User: The target is a Ras-associating domain-containing protein from Biomphalaria. The site spans helices, a short stretch of strand and an aspartate-rich loop.

Target: MADISRAEASKDGHIAARIIYPNGSQLKKQLPLVDRDGDDMTYGEIKKNLLAEQEPGLDPKSYYLVLIEENNCIMPDDAYIVDSLQQLLLKTPPTFTFQRK

Starting nanobody: QVQLQESGGGLVQAGGSLRLSCAASGNISSILGMGWYRQAPGKERELVASIILDVSITYADSVKGRFTISRDNAKNTVYLQMNSLKPEDTAVYYCAARVYGSGGLKFNGVEAYGYWGQGTQVTVSS

Backbone model:
Amino acid sequence: MADISRAEASKDGHIAARIIYPNGSQLKKQLPLVDRDGDDMTYGEIKKNLLAEQEPGLDPKSYYLVLIEENNCIMPDDAYIVDSLQQLLLKTPPTFTFQRK
Amino acid sequence: QVQLQESGGGLVQAGGSLRLSCAASGNISSILGMGWYRQAPGKERELVASIILDVSITYADSVKGRFTISRDNAKNTVYLQMNSLKPEDTAVYYCAARVYGSGGLKFNGVEAYGYWGQGTQVTVSS
């Protein structure tokens, strides 16, 4: 059986990532590929969940989620994390941060 | 642009084992995941097991502990090891592939898989 995880990487349908929050804190998080209804997870939901957990007073609609290693590529809210897996797995872990709109 | 070829099906007695293989060819770099689905007569095609890159493996509850999915990246081949087979496992087994750009569907739904093999029959006699 091929190894489906790395030391800091994914486990059972998650991708390990480093998150740099608007308040400057940096945390490692496990980002799910699938939502609670079994649908492909969007970056909009990822962004909402990350902020709700760490900075609940911030409005997710005021921020872009960006992937640092890809020249701060903006991850559109309606894009799906599964479609980015090739890029995300090039870095272990990938790093996301937030840019104010 | 992706072709899938299953092999390894056949007739086996209950309690026995089979190993299915699925070789992928064509646009291999577009594949984000592969899986096995099965369809028994009069039933809908159902997930048996899927493997998404090195980040997710999923099994149907009915096969957990008995079936194992694995991948050989050098051969672009996915395997399904089926142990402790039961008559209820009798079905046509299909290999399927999911490609990048297929987001927005059920993660392991049949509709998320755009490429299918022709299927291989597995028959488990009591």

How are mutations judged?

Reply: Structures and outcomes are computed rather than measured, with each effect coming from a comparison of predicted interfaces. Each step mutates the reference, the best nanobody so far. Numbering is sequential along each chain.

User: In CDR3, Gly103 hydrogen-bonds through its backbone to target Asp83. Your verdict on glycine 103 to proline: tighter, looser or the same?

Reply: Far looser, as predicted. No reliable pose emerges. Proline lacks an amide hydrogen and restricts the backbone, either of which could disrupt this loop.

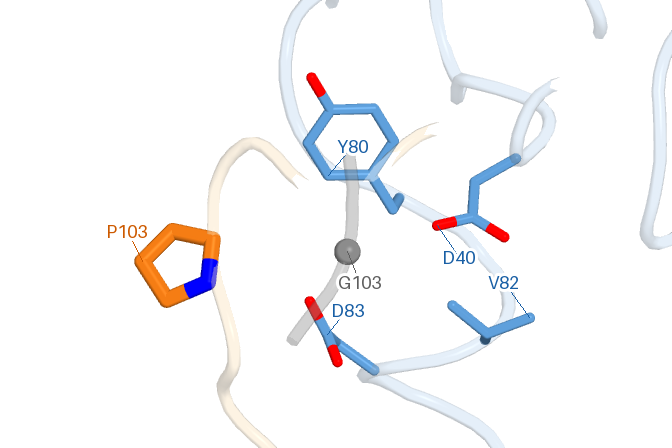
Glycine 103 to proline, overlaid on the reference pose, with old in gray, new in orange and target Asp40, Tyr80, Val82 and Asp83 in blue. Throughout, dashed lines are the polar contacts of just the one model drawn; some don't hold up in repeat predictions, and the text doesn't count them.

User: CDR3's Tyr100 rests against target Asp83 and Gln86. Tyrosine 100 to asparagine: keep, cut or indifferent?

Reply: Cut; predicted binding worsens greatly. The placement becomes uncertain, perhaps because asparagine cannot replace the ring's broad packing surface.

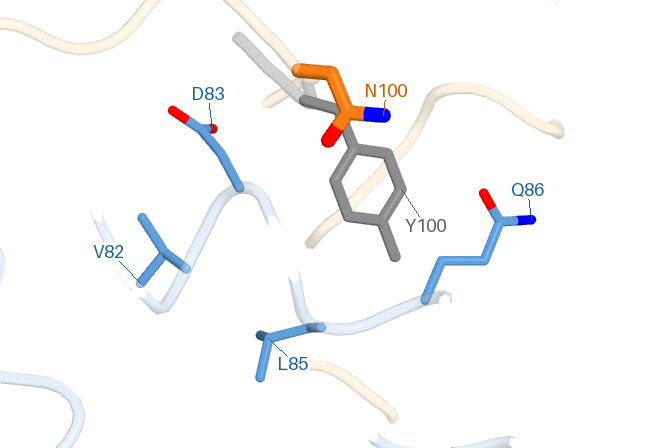
Tyrosine 100 to asparagine, overlaid on the reference pose near target Asp83 and Gln86.

User: Back at the bond to target Asp83, does glycine 103 to serine improve on the reference?

Reply: No, modelled binding declines sharply, with no dependable pose. Even a small side chain seems hard to accommodate.

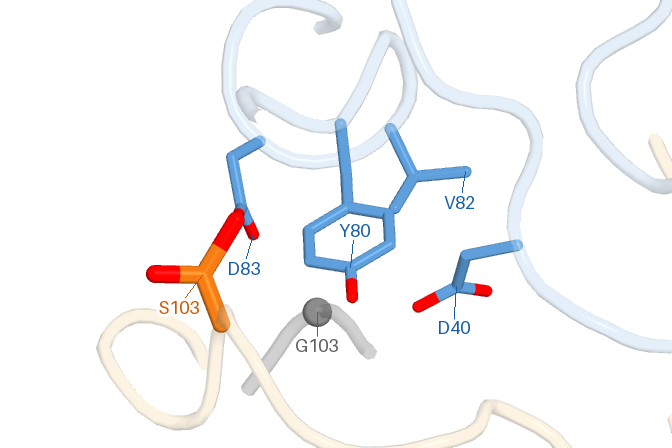
Glycine 103 to serine, near target Tyr80 and Asp83.

User: CDR2's Ser56 grazes target Gly13 and Leu33. Is serine 56 to leucine likely to harm binding?

Reply: Yes, it is predicted to be harmful. The pose is uncertain, and serine's faint contacts don't explain the loss.

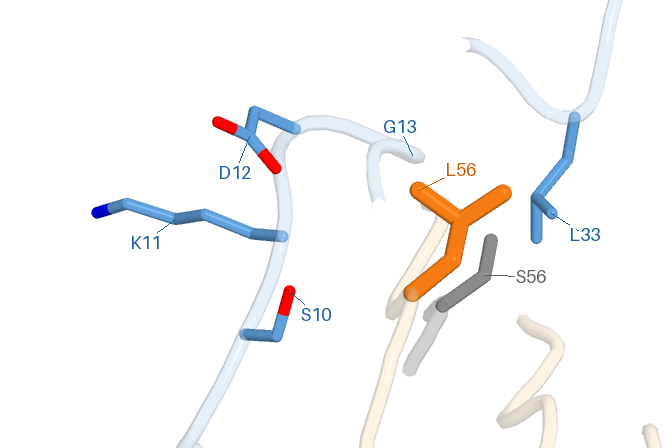
Serine 56 to leucine, near target Gly13 and Leu33.

User: Briefly: glycine 103 to threonine, at the backbone contact with target Asp83?

Reply: It severely impairs predicted binding. No convincing pose appears; the branched side chain may crowd the loop.

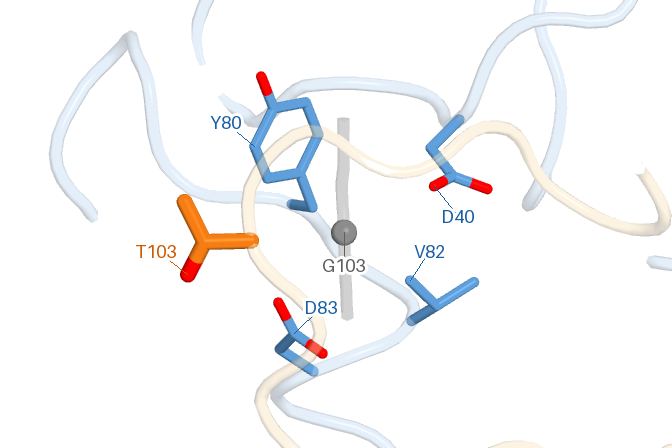
Glycine 103 to threonine, overlaid on the reference pose near target Asp83.

User: At that same contact, glycine 103 to valine: tighter, looser or the same?

Reply: Far looser in the prediction, again without a trustworthy pose. Polar and nonpolar replacements both suffer, suggesting a problem of space or backbone shape.

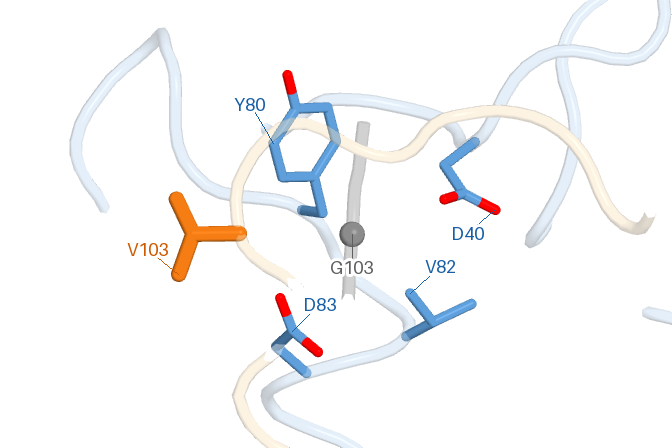
Glycine 103 to valine, overlaid on the reference pose near target Asp83.

User: Your call on serine 56 to phenylalanine, where the binder brushes target Gly13 and Leu33?

Reply: Cut; expected binding worsens and the pose is unclear. Like leucine, phenylalanine may be too bulky or oily for this edge.

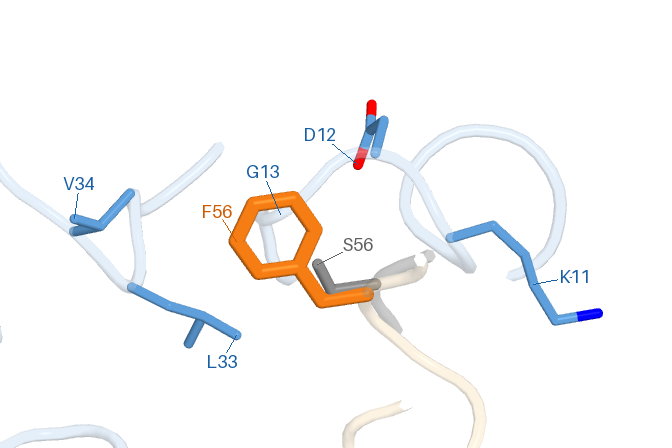
Serine 56 to phenylalanine, near target Gly13 and Leu33.

User: CDR3's Leu105 makes backbone hydrogen bonds with target Asp40. Does leucine 105 to asparagine improve on the reference?

Reply: Yes, predicted binding improves, and this becomes the reference. The same bonds persist, so the contacts don't explain the gain.

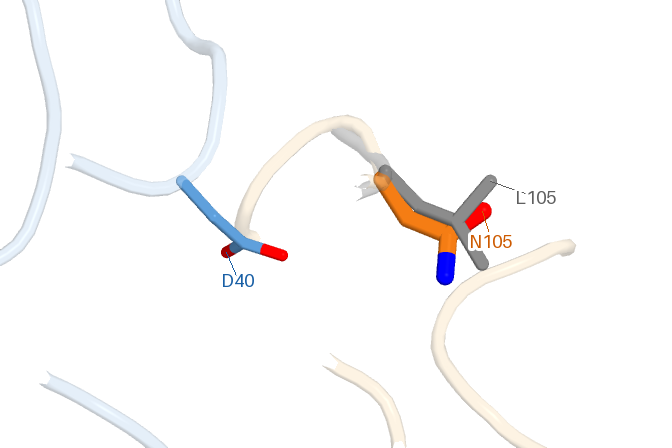
Leucine 105 to asparagine, beside target Asp40.

User: Asn105 now holds those bonds to target Asp40. Is asparagine 105 to proline likely to be harmful?

Reply: Yes, the predicted harm is large. Proline only skims target Asp39 and Asp40, although binder Leu32 gains contact with target Val82. The backbone bonds vanish, plausibly because proline cannot donate a hydrogen bond and bends the loop.

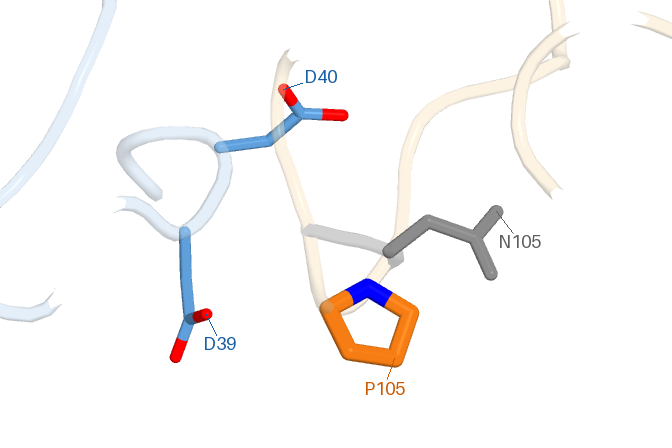
Asparagine 105 to proline, beside target Asp39 and Asp40.

User: CDR2's Leu53 lies against target Leu85 and Leu89. Briefly: leucine 53 to glutamate and binding?

Reply: Predicted binding improves, so Glu53 joins the reference. It still touches both leucines. Binder Ser29 and Tyr100 gain hydrogen bonds to target Gln86, while binder Val55 loses target Leu89. The new bonds may account for the benefit.

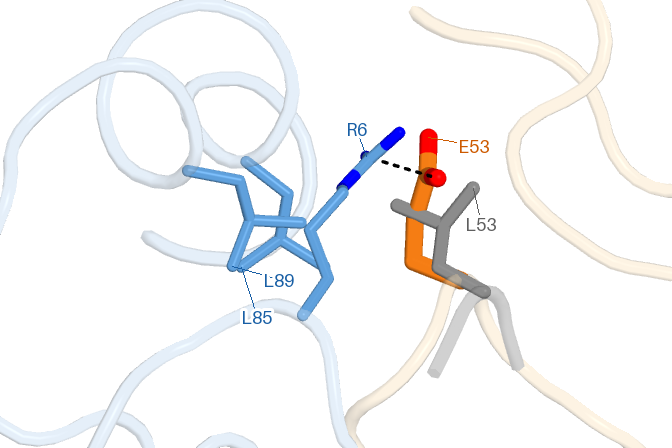
Leucine 53 to glutamate, near target Arg6, Leu85 and Leu89.

User: Against those same target leucines, glutamate 53 to aspartate: tighter, looser or the same?

Reply: Looser, as modelled. Asp53 keeps only target Leu89, which binder Val55 also regains. Binder Ser29 loses its bond to target Gln86, and binder Phe107 leaves target Val82. The charge is unchanged, so reach probably matters.

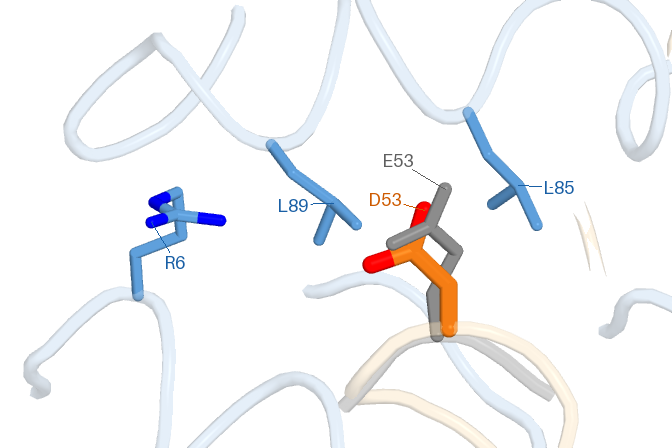
Glutamate 53 to aspartate, near target Arg6, Leu85 and Leu89.

User: CDR1's Leu32 touches target Val82 and Leu85. Leucine 32 to valine: keep, cut or indifferent?

Reply: Cut; computed binding worsens. Valine reaches only Leu85, and binder Ser29 and Phe107 lose the same contacts as in the previous step. Binder Asp54, Val55 and Arg98 pick up target Ala7, Leu89 and Val82 respectively, apparently too little to offset the shorter side chain.

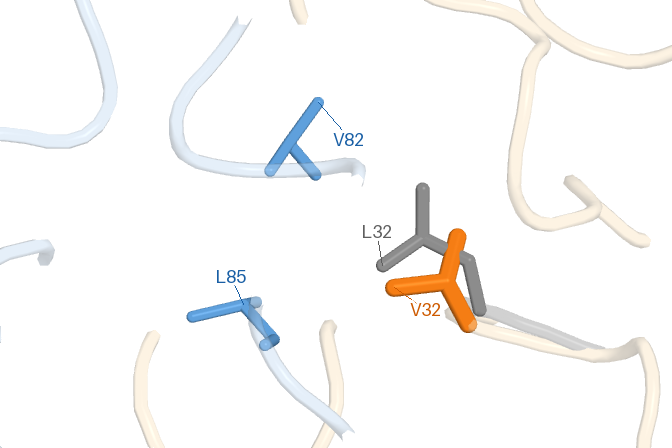
Leucine 32 to valine, near target Val82 and Leu85.

User: CDR2's Asp54 lightly touches target Arg6. Does aspartate 54 to leucine improve on the reference?

Reply: No, predicted binding declines. Leucine finds no lasting contact, and removing a negative charge near the arginine may cost some attraction.

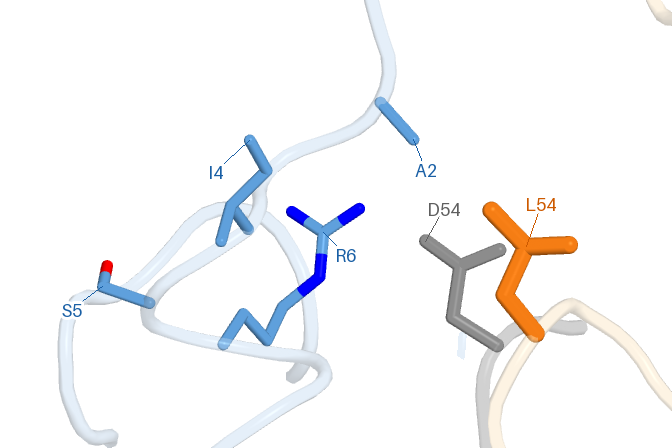
Aspartate 54 to leucine, near target Ser5 and Arg6.

User: In the current reference, Gly103 still bonds to target Asp83. Is glycine 103 to threonine likely to be harmful here?

Reply: Yes, it is predicted to be very harmful. Threonine meets target Tyr80 and hydrogen-bonds to Asp83, but binder Ser102 loses its backbone bond to that aspartate. Fitting the side chain probably distorts the loop.

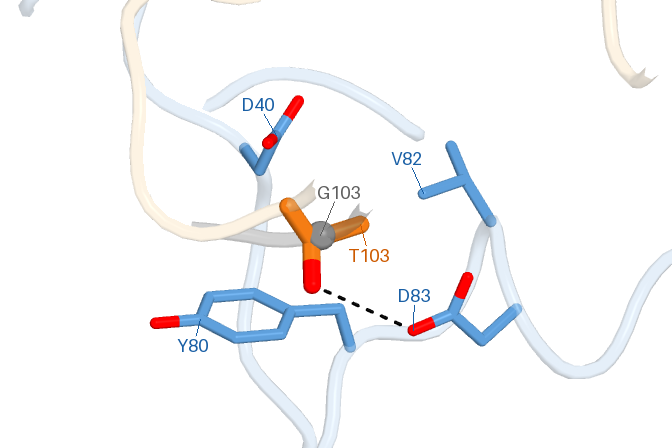
Glycine 103 to threonine, beside target Tyr80 and Asp83.

User: CDR2's Val55 shares a backbone hydrogen bond with target Gly13. Briefly: valine 55 to leucine?

Reply: It improves modelled binding and enters the reference. The pose shifts, and Leu55 trades that bond for packing against target Ile15, Leu33, Leu85 and Leu89. The longer side chain likely fills this hydrophobic patch better.

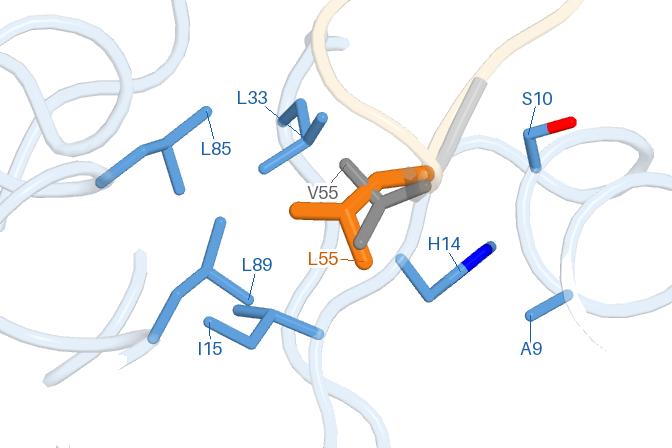
Valine 55 to leucine, among target Ile15, Leu33, Leu85 and Leu89.

User: Binder Asp54 now rests on target Arg6. Your verdict on aspartate 54 to glutamate?

Reply: About the same predicted binding, so Asp54 stays. Glutamate, like leucine, has no stable contact, which suggests that retaining the charge matters more than touching the target.

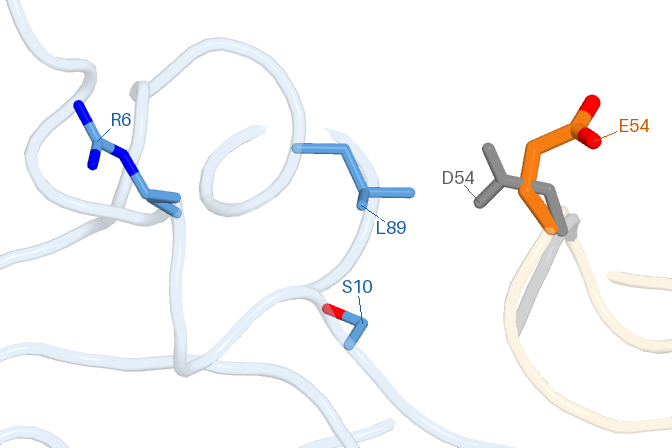
Aspartate 54 to glutamate, near target Arg6, Ser10 and Leu89.

User: Binder Asn105 still bonds through its backbone to target Asp40. Asparagine 105 to lysine: keep, cut or indifferent?

Reply: Indifferent; expected binding is essentially flat, and Asn105 stays. Lysine preserves the backbone bonds but adds no salt bridge, so its charge seems to go unused.

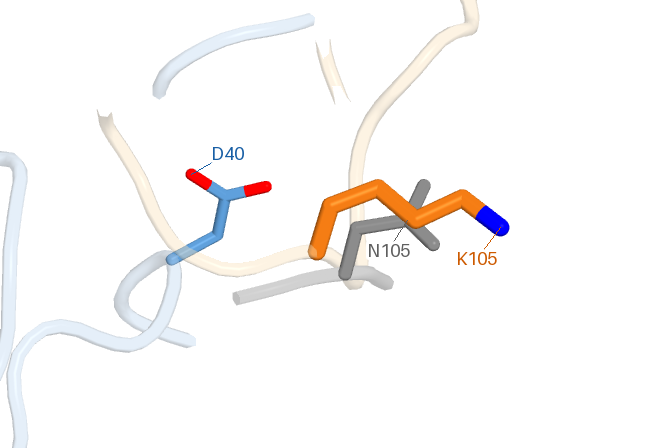
Asparagine 105 to lysine, beside target Asp40.

User: Binder Leu55 nestles among target Ile15, Leu33, Leu85 and Leu89. Does leucine 55 to serine improve on the reference?

Reply: No, predicted binding falls steeply, leaving no reliable pose. Small, polar serine presumably leaves the hydrophobic patch uncovered.

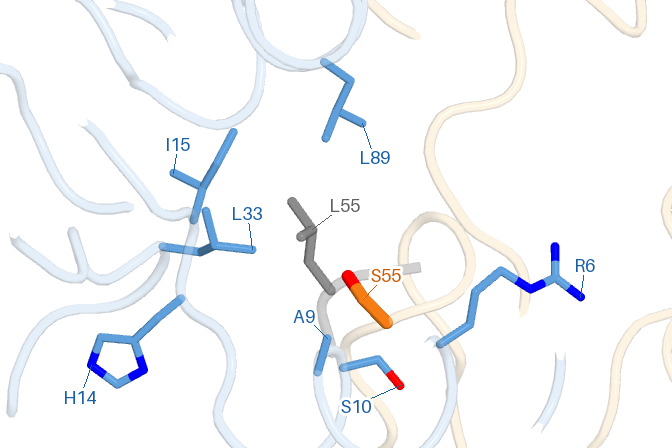
Leucine 55 to serine, overlaid on the reference pose near target Ile15, Leu33 and Leu89.

User: CDR3's Lys106 lies against target Asp39, forms a salt bridge with it, and hydrogen-bonds to the backbone of target Asp37. Is lysine 106 to leucine likely to be harmful?

Reply: Yes, the computed loss is large and the placement uncertain. Leucine can supply neither polar interaction, which probably removes an anchor on the acidic loop.

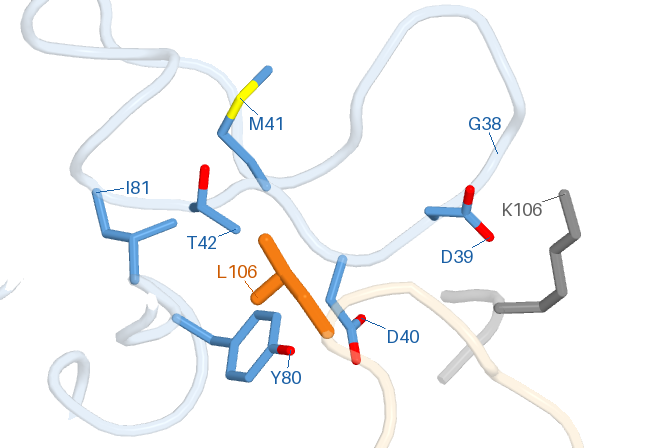
Lysine 106 to leucine, overlaid on the reference pose near target Gly38, Asp39 and Asp40.

User: Which design is best overall?

Reply: The one combining leucine 105 to asparagine, leucine 53 to glutamate and valine 55 to leucine. It is predicted to bind far better than the start, with a confidently modelled interface.

Final sequence: QVQLQESGGGLVQAGGSLRLSCAASGNISSILGMGWYRQAPGKERELVASIIEDLSITYADSVKGRFTISRDNAKNTVYLQMNSLKPEDTAVYYCAARVYGSGGNKFNGVEAYGYWGQGTQVTVSS

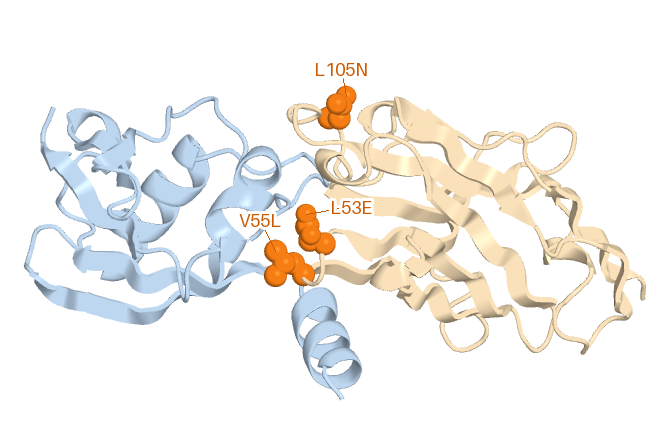
The final complex, with the target pale blue, the binder pale orange and the changed side chains as orange spheres.

User: What does this target want from a binder?

Reply: The predictions favor a CDR3 that presents backbone and positive charge to the target's aspartates. Binder residues 101 to 103 bond through their backbone to target Asp83, and 104 and 105 to target Asp40. Binder Arg98 and Lys106 form salt bridges with target Asp40 and Asp39 respectively. Aromatic Tyr100 and Phe107 add the binder's flanking packing, though Arg98 and Phe107 are untested by mutation.

Elsewhere on the binder, they favor enough reach to cover the target's hydrophobic surface: leucine at 32 and 55, and glutamate at 53. Position 54 appears to prefer an acidic residue near target Arg6.

They disfavor replacing Gly103, putting proline at 105, adding hydrophobic bulk at 56, shortening 32, 53 or 55, and giving up Tyr100's ring or Lys106's charge.